# Shaping a nanobody against a bacterial cytoplasmic protein

The target is a small cytoplasmic protein from bacteria. The binding site combines a loop near its N-terminus, a helical stretch and part of a sheet, with charged residues beside a hydrophobic surface.

Target sequence: MSYEENESRPPLEIPKEALSEEALRGIIENFIQREGTDYGREEVALETKFNQIKKQIDKGDVKIVFDPNTETVGLMNTRDWQKLQKS

Starting nanobody: EVQLVESGGGVVQPGRSLRLSCAASGFTFPVLMMSWVRQAPGKGLEWIGDIYINGNTYYNPSLKSLVTISRDDSTNTLYLQMNSLRAEDTAIYYCAKIVLGGGGAFRLWGKGTLVTVSS

The two are predicted to dock like this:
């Protein structure tokens, strides 16, 4: 059975307006924590990194994306999101 | 405290059509995607299709001509229409909901409804 026959599940952009503030904060914090070691040891405060990412999302420079194949939510810059949709 | 309840299963003759329902209650936003999945006796889970929060639907290519997924937003109910049923469609049919929690997306399952296709 070919896996290509079952790969018809495109990623979904989640508009930030569909998320509660708690859910949005959790997504951003999880992203920062997955980058983990450097953030935990840098001078830059975690809250500063959070605010920078939040601002990028508000400006539309970063997209919130759900991948149904892995069932994960993540962040992607808009340029990379657009490239993903062309492939 | 999200509850998913499937209904509409039972014994059905080959060649007939059947519509399954999945009622969802006790949940809040965000719901990202709802899905139907089935498991035939002695087999693994087989994905049937998805309906995304934006209303778009996507189907397992091997089942695409036989099934239709729809949603009624006024009753918050998910449907699976199945046509030209055959014995190989005998399975437990589950609805699933992908919701967003604080740590990421989670899949919540219904209890399933049994469909038996038998003459």
């Amino acid at each position: 059975m070919s896996y290509e026959e079952n790969e018809s599940r495109p990623p979904l952009e989640i508009p930030k307006e569909a998320l509660s503030e708690e859910a949005l904060r959790g997504i951003i914090e999880n992203f920062i924590q997955r980058e983990g070691t450097d953030y935990g040891r840098e001078e830059v405060a975690l809250e500063t990194k959070f605010n920078q990412i939040k601002k990028q999302i508000d400006k539309g420079d970063v997209k919130i994306v759900f991948d149904p194949n892995t069932e994960t939510v993540g962040l992607m810059n808009t340029r990379d999101w657009q490239k993903l949709q062309k492939s | 405290e999200v509850q998913l309840v499937e209904s509409g299963g039972g014994v059905v003759q080959p060649g007939r059509s059947l519509r399954l329902s999945c009622a969802a209650s006790g949940f809040t936003f965000p719901v990202l995607m709802m899905s139907w999945v089935r498991q035939a006796p002695g087999k693994g889970l087989e994905w049937i299709g998805d309906i995304y929060i934006n209303g778009n639907t996507y189907y397992n290519p091997s089942l695409k001509s036989l099934v239709t997924i729809s949603r009624d937003d006024s009753t918050n109910t998910l449907y699976l229409q199945m046509n030209s049923l055959r014995a190989e469609d005998t399975a437990i049919y589950y609805c699933a909901k992908i919701v967003l929690g604080g740590g990421g997306a989670f899949r919540l399952w219904g209890k399933g409804t049994l469909v038996t296709v038998s003459s």

Every structure and outcome here is computed, and none has been tested in the laboratory. Residues are numbered sequentially along each chain, without an antibody numbering scheme. All substitutions are in the nanobody, and each mutant is compared with the parent sequence, meaning the best design so far.

## Tyrosine 58 to isoleucine

Tyr58 in CDR2 rests against the target's Pro10. Can isoleucine do the same job? By the score, the mutant is far inferior. It has no reliable pose, perhaps because a branched chain cannot replace the flat ring.

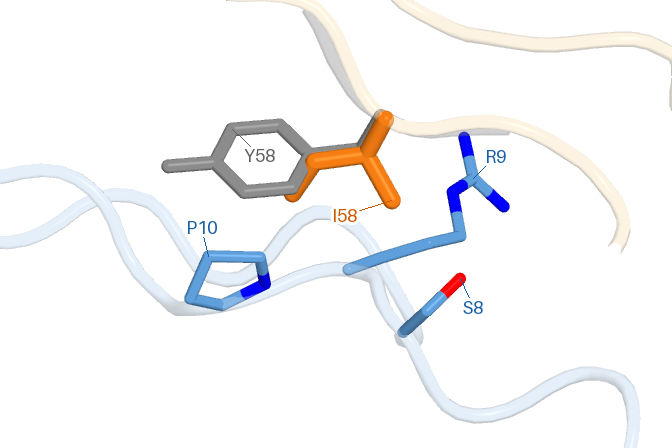
Tyrosine 58 (gray) to isoleucine (orange), overlaid on the parent pose, with target Ser8, Arg9 and Pro10 in blue. These views use one predicted model apiece and draw its polar contacts as dashes; only those that persist from model to model count as bonds in the text.

## Leucine 100 to arginine, arginine 107 to leucine

In CDR3, Leu100 touches the target's Leu19, Ala23 and Ile27, while Arg107 pairs with its Glu71 and lies near its Arg9. What if the two exchange side chains? The result is far inferior, with no settled placement. Putting charge on a hydrophobic patch and removing a salt bridge could each be responsible.

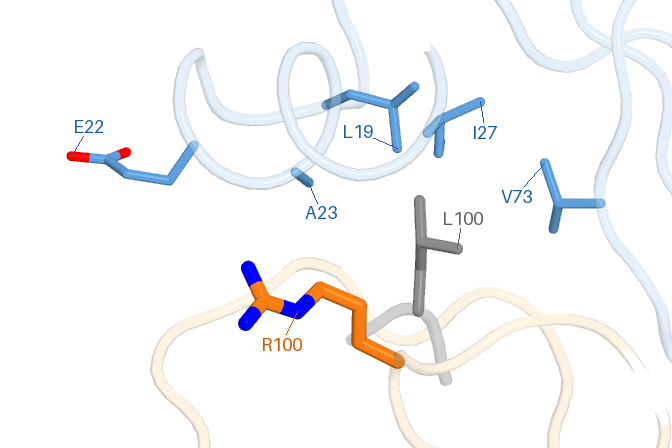
Leucine 100 to arginine, near target Leu19, Ala23 and Ile27.

## Isoleucine 98 to valine, glycine 104 to serine

Also in CDR3, Ile98 meets the target's Phe66 and Glu71, and Gly104 has no steady partner. What do valine at 98 and serine at 104 bring? This mutant is superior by the score and becomes the parent sequence. Val98 keeps both contacts, and Ser104 forms a hydrogen bond to target Asn30. That bond may help, though neither substitution is tested alone.

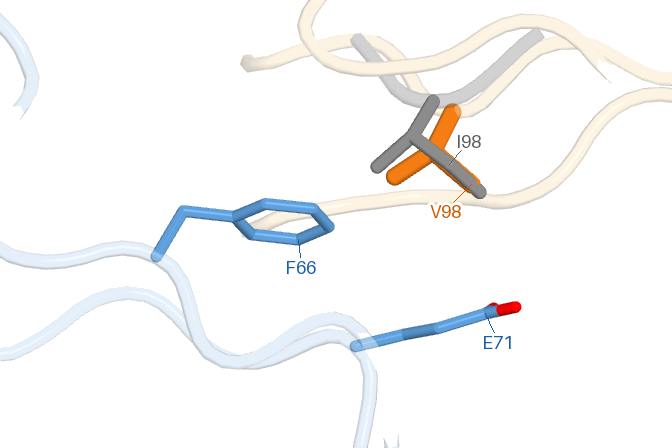
Isoleucine 98 to valine, beside target Phe66 and Glu71.

## Leucine 32 to tryptophan

Leu32 in CDR1 lies against the target's Ile14 and Phe66. How does tryptophan fare there? It proves far inferior. No convincing complex emerges, which suggests that the double ring fits this spot poorly.

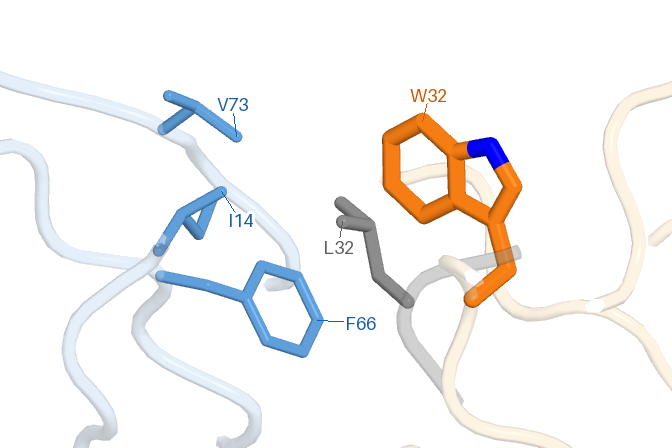
Leucine 32 to tryptophan on the parent pose, with target Ile14, Phe66 and Val73.

## Aspartate 50 to tryptophan, tyrosine 52 to arginine

In CDR2, Asp50 forms a salt bridge with target Arg9, and Tyr52 touches target Leu12 and Pro68. What happens with tryptophan at 50 and arginine at 52? The pair is far inferior by the score, and its pose is uncertain. Losing an acid while adding bulk and positive charge near Arg9 is a plausible cause.

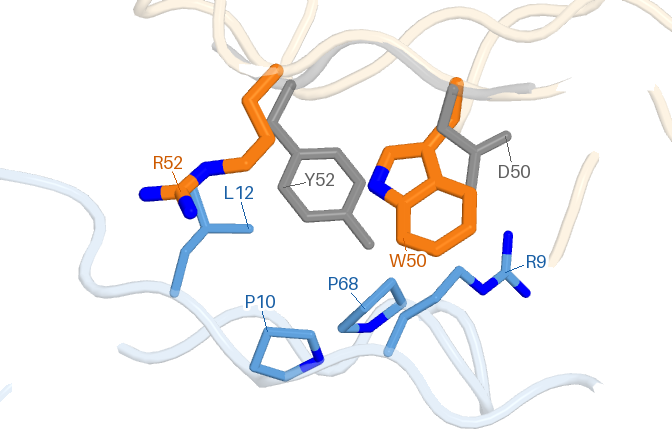
Aspartate 50 to tryptophan and tyrosine 52 to arginine on the parent pose, near target Arg9, Leu12 and Pro68.

## Isoleucine 53 to glutamate, valine 98 to isoleucine

Ile53 in CDR2 grazes target Leu12, while Val98 contacts target Phe66 and Glu71. Suppose 53 becomes glutamate and 98 returns to isoleucine? The mutant is far inferior and cannot be placed reliably. Since the starting design accommodates Ile98, suspicion falls on the new charge near Leu12, without proof.

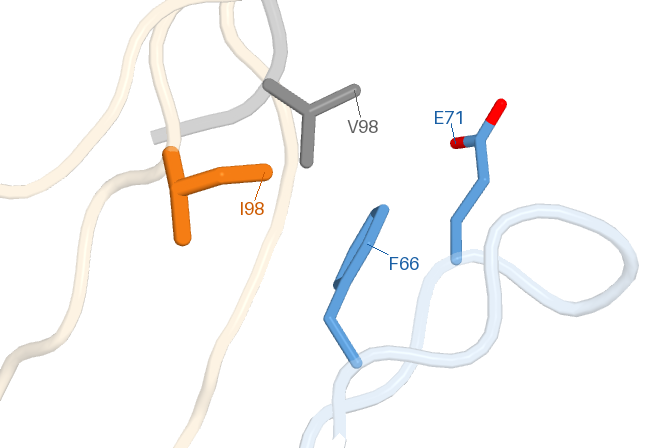
Valine 98 to isoleucine, with target Phe66 and Glu71.

## Leucine 32 to valine

Would the target's Ile14 and Phe66 prefer a smaller valine to the nanobody's Leu32? Valine is far inferior by the score, leaving no dependable pose. Taken with tryptophan, this suggests a need for leucine's particular reach and shape.

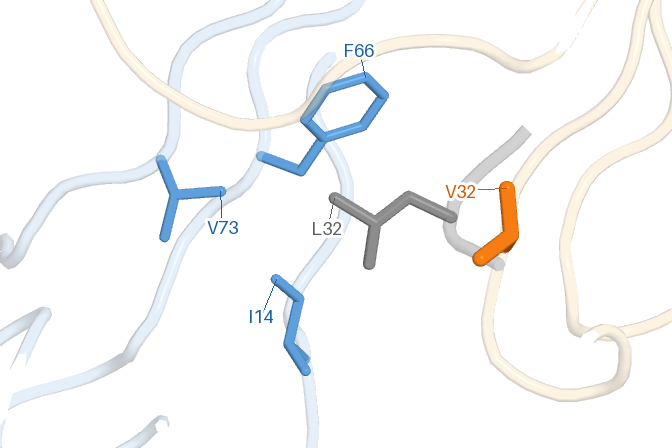
Leucine 32 to valine on the parent pose, beside target Ile14 and Phe66.

## Aspartate 50 to leucine, tyrosine 52 to aspartate

Asp50 pairs with target Arg9, and Tyr52 covers target Leu12 and Pro68. Can the acid move, with leucine at 50 and aspartate at 52? This arrangement is inferior. Leu50 finds no steady contact, Asp52 keeps only Leu12, and the nanobody's Leu100 leaves target Val73. The relocated acid apparently cannot replace the salt bridge or the ring.

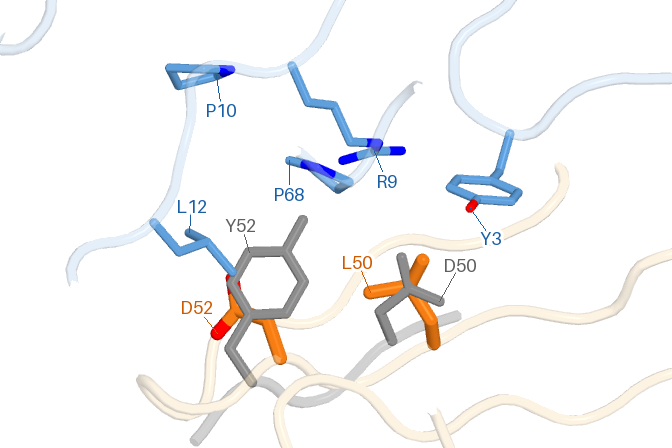
Aspartate 50 to leucine and tyrosine 52 to aspartate, near target Arg9, Leu12 and Pro68.

## Leucine 100 to aspartate, alanine 105 to threonine

Leu100 now sits on target Ile27 and Val73, and its CDR3 neighbor Ala105 brushes target Glu71 and Val73. What of aspartate at 100 with threonine at 105? The score marks them far inferior, and no clear pose forms. Both charges tried at 100 fare badly, as expected on a hydrophobic patch, but each comes with a second substitution.

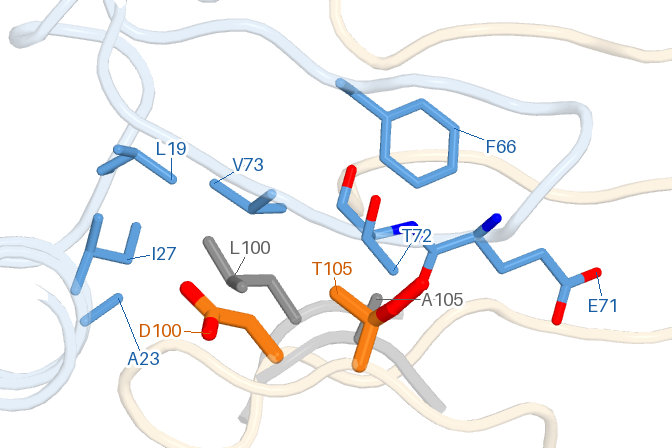
Leucine 100 to aspartate and alanine 105 to threonine, with target Ile27, Glu71 and Val73.

## Leucine 32 to tyrosine, serine 104 to threonine

Leu32 contacts target Ile14 and Phe66, and Ser104 bonds to target Asn30. How do tyrosine at 32 and threonine at 104 compare? They are far inferior, with the nanobody's position unresolved. The other substitutions at 32 point toward tyrosine as the cause, although threonine may contribute.

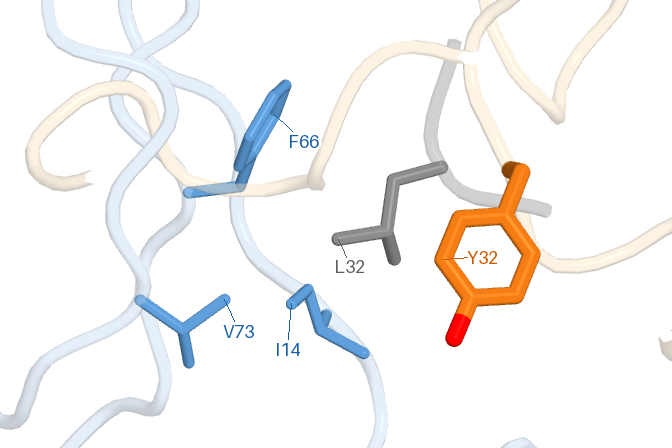
Leucine 32 to tyrosine on the parent pose, near target Ile14 and Phe66.

## Methionine 33 to tryptophan, tyrosine 58 to methionine

Met33 in CDR1 touches target Phe66 and Glu71, while Tyr58 meets target Pro10. What follows from tryptophan at 33 and methionine at 58? A far inferior mutant results, without a trustworthy pose. Crowding at 33 or loss of the ring at 58 could explain it.

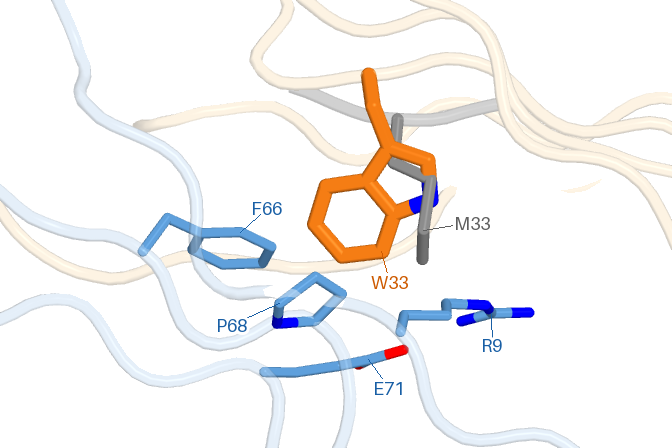
Methionine 33 to tryptophan, among target Arg9, Phe66, Pro68 and Glu71.

## Asparagine 54 to serine

Asn54 in CDR2 leans on target Leu12. Does shortening it to serine matter? By the score, serine is inferior. Ser54 only grazes Leu12, and Leu100 loses target Val73. These losses seem to outweigh a new contact between Ile53 and target Ala18.

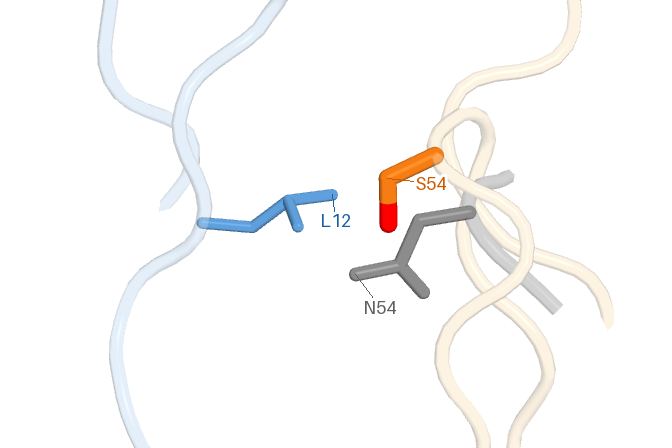
Asparagine 54 to serine, beside target Leu12.

## Aspartate 50 to glutamate, arginine 107 to asparagine

Asp50 and Arg107 form salt bridges with the target's Arg9 and Glu71, respectively. Can glutamate at 50 and asparagine at 107 stand in? The mutant is far inferior and finds no definite placement. The longer acid may misalign one bridge, and neutral asparagine cannot form the other.

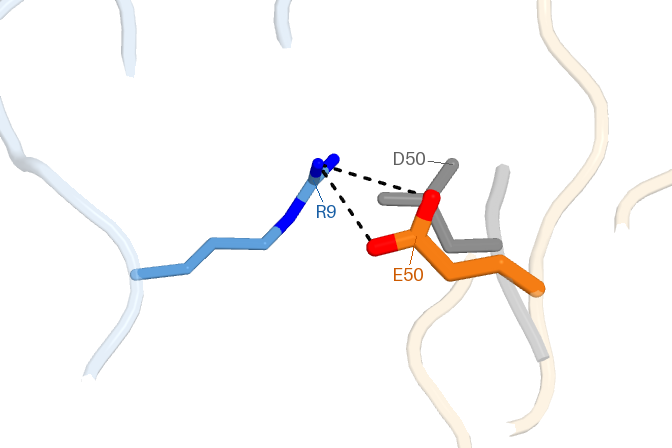
Aspartate 50 to glutamate, with target Arg9.

## Glycine 103 to glutamine

Gly103 in CDR3 hydrogen-bonds to target Asn30 through its backbone. What does a glutamine side chain change? It makes the design far inferior by the score. The pose becomes uncertain, possibly because the loop needs glycine's small size or flexibility to approach the helix.

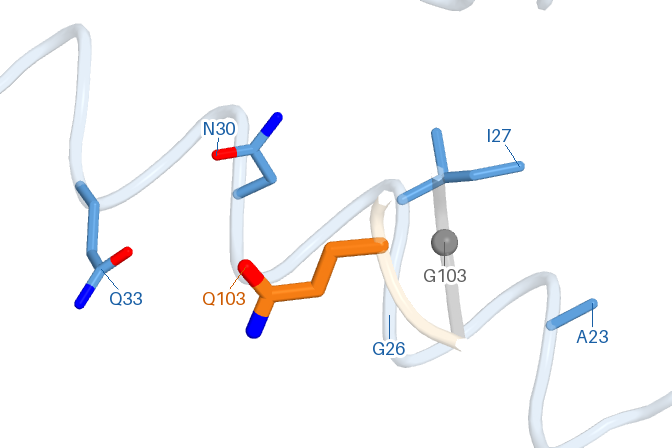
Glycine 103 to glutamine, near target Gly26, Ile27 and Asn30.

## Tyrosine 52 to tryptophan, glycine 103 to valine

Tyr52 touches target Leu12 and Pro68, and Gly103 bonds to target Asn30. How does tryptophan at 52 combine with valine at 103? The combination is far inferior, yielding no credible pose. Losing glycine may be enough, so this says little about tryptophan.

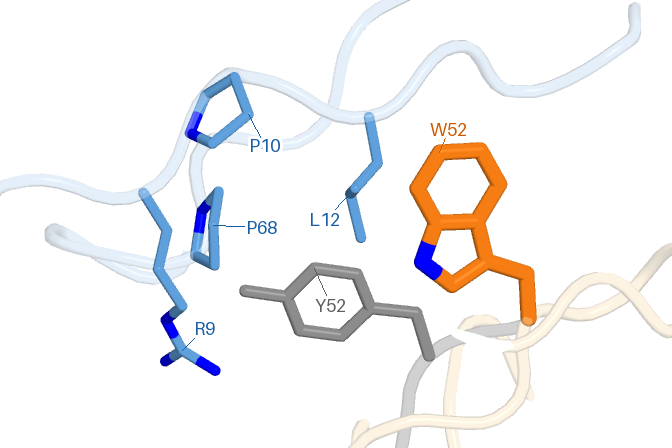
Tyrosine 52 to tryptophan, with target Arg9, Leu12 and Pro68.

## Isoleucine 53 to serine, glycine 102 to threonine

Ile53 skims target Leu12, and Gly102 in CDR3 lightly touches target Gly26 and Asn30. What do serine at 53 and threonine at 102 do? The mutant is about level by the score and is not kept. Ser53 still skims Leu12, Thr102 meets target Glu22, and Tyr52 gains a hydrogen bond to the backbone of target Pro10. The added contacts bring no evident benefit.

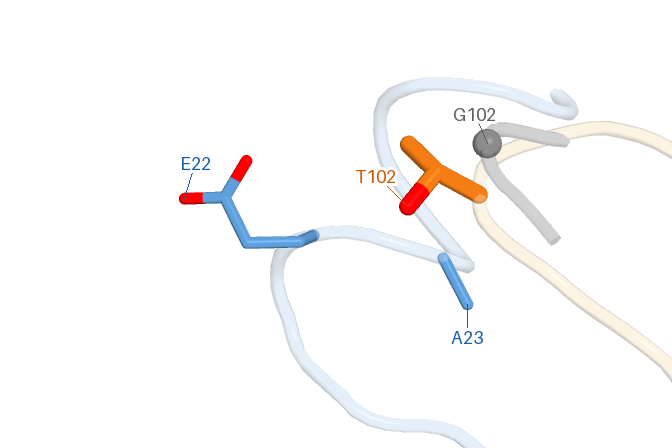
Glycine 102 to threonine, beside target Glu22 and Ala23.

## Tyrosine 52 to histidine

Can histidine replace Tyr52 against the target's Leu12 and Pro68? The two are roughly equal by the score, and the parent sequence keeps tyrosine. His52 holds both contacts while Met33 also reaches Pro68, so a smaller ring seems sufficient.

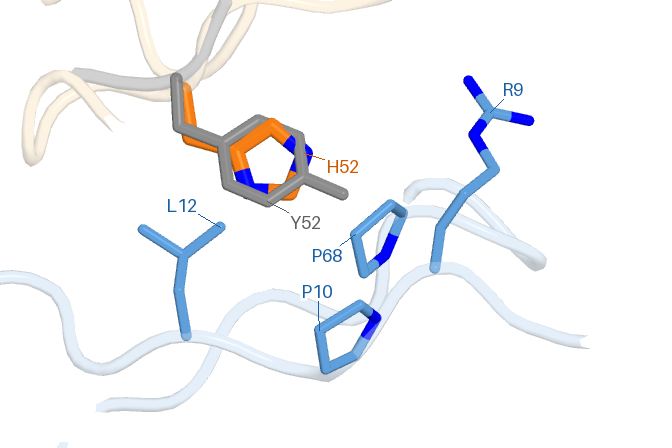
Tyrosine 52 to histidine, near target Leu12 and Pro68.

## Methionine 33 to lysine

Met33 lies against the target's Phe66 and Glu71. What happens when lysine brings a charge here? Lysine is superior by the score and enters the parent sequence. Lys33 forms a salt bridge with Glu71, which probably outweighs its closeness to the positive target Arg9.

Other contacts shift too. The nanobody's Pro30 gains target Leu19, and its framework Trp47 moves from target Arg9 to Glu4 and Glu5. Tyr58 leaves target Pro10, and Val98 leaves target Glu71.

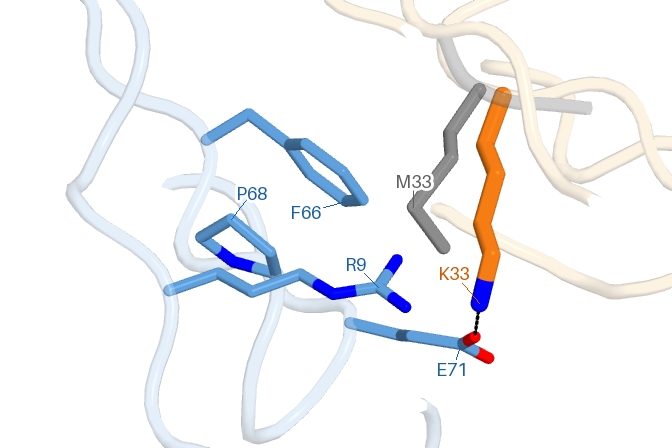
Methionine 33 to lysine, with target Arg9, Phe66 and Glu71.

## Proline 30 to leucine, isoleucine 53 to leucine

Pro30 in CDR1 rests on target Leu19, and Ile53 grazes target Leu12. What if both become leucine? The score finds this mutant superior, and both substitutions are kept. Leu30 contacts target Ala18, Leu53 brushes target Leu12, Glu13 and Pro15, and Trp47 loses target Glu4 and Glu5. A better fit along this edge is plausible, but neither leucine can be credited alone.

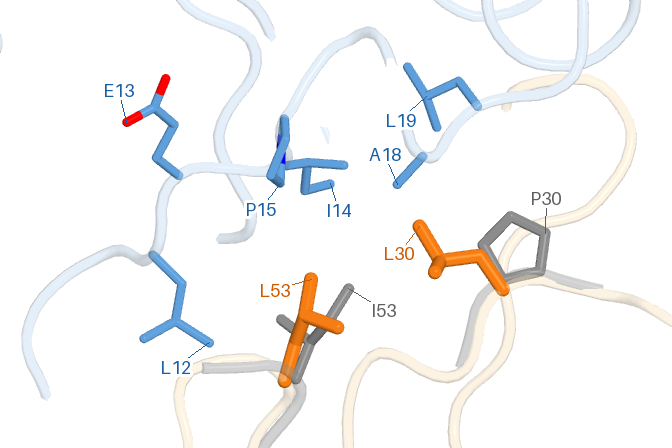
Proline 30 to leucine and isoleucine 53 to leucine, near target Leu12, Pro15, Ala18 and Leu19.

## What does this target want from a binder?

The best design carries proline 30 to leucine, methionine 33 to lysine, isoleucine 53 to leucine, isoleucine 98 to valine and glycine 104 to serine. It is far superior to the start by the score, and its interface is predicted with confidence.

Final sequence: EVQLVESGGGVVQPGRSLRLSCAASGFTFLVLKMSWVRQAPGKGLEWIGDIYLNGNTYYNPSLKSLVTISRDDSTNTLYLQMNSLRAEDTAIYYCAKVVLGGGSAFRLWGKGTLVTVSS

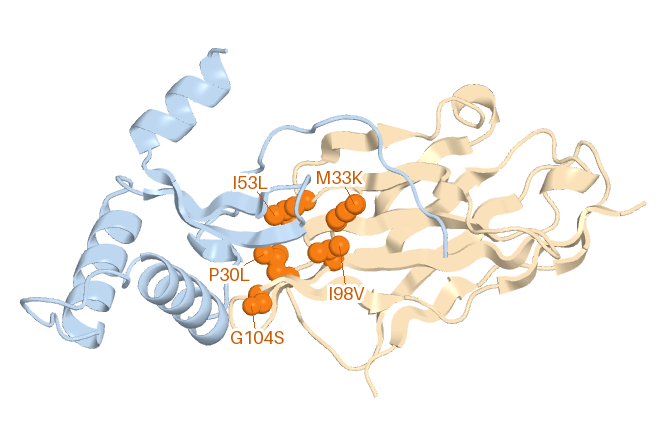
The final complex, with the target pale blue, the nanobody pale orange and the substituted side chains as orange spheres.

The predictions favor a closely fitted hydrophobic center: Leu32 on the target's Ile14 and Phe66, Val98 on its Phe66, and Leu100 on its Leu19, Ala23 and Ile27. Beside this they favor complementary charges, with Asp50 facing target Arg9 and both Lys33 and Arg107 facing target Glu71.

Rings appear to suit nanobody positions 52 and 58, where both tyrosines end up against target Arg9, and glycine suits 103, whose backbone bonds to target Asn30. Leucines at 30 and 53 are favored as a pair. So are Val98 and Ser104, although the serine's hydrogen bond is not among the final contacts.

The predictions argue against resizing Leu32, shortening Asn54, removing the ring at 58 or adding a side chain at 103. Less certainly, since the evidence comes from paired substitutions, they also disfavor charge at 100 and disturbing the salt bridges at 50 and 107.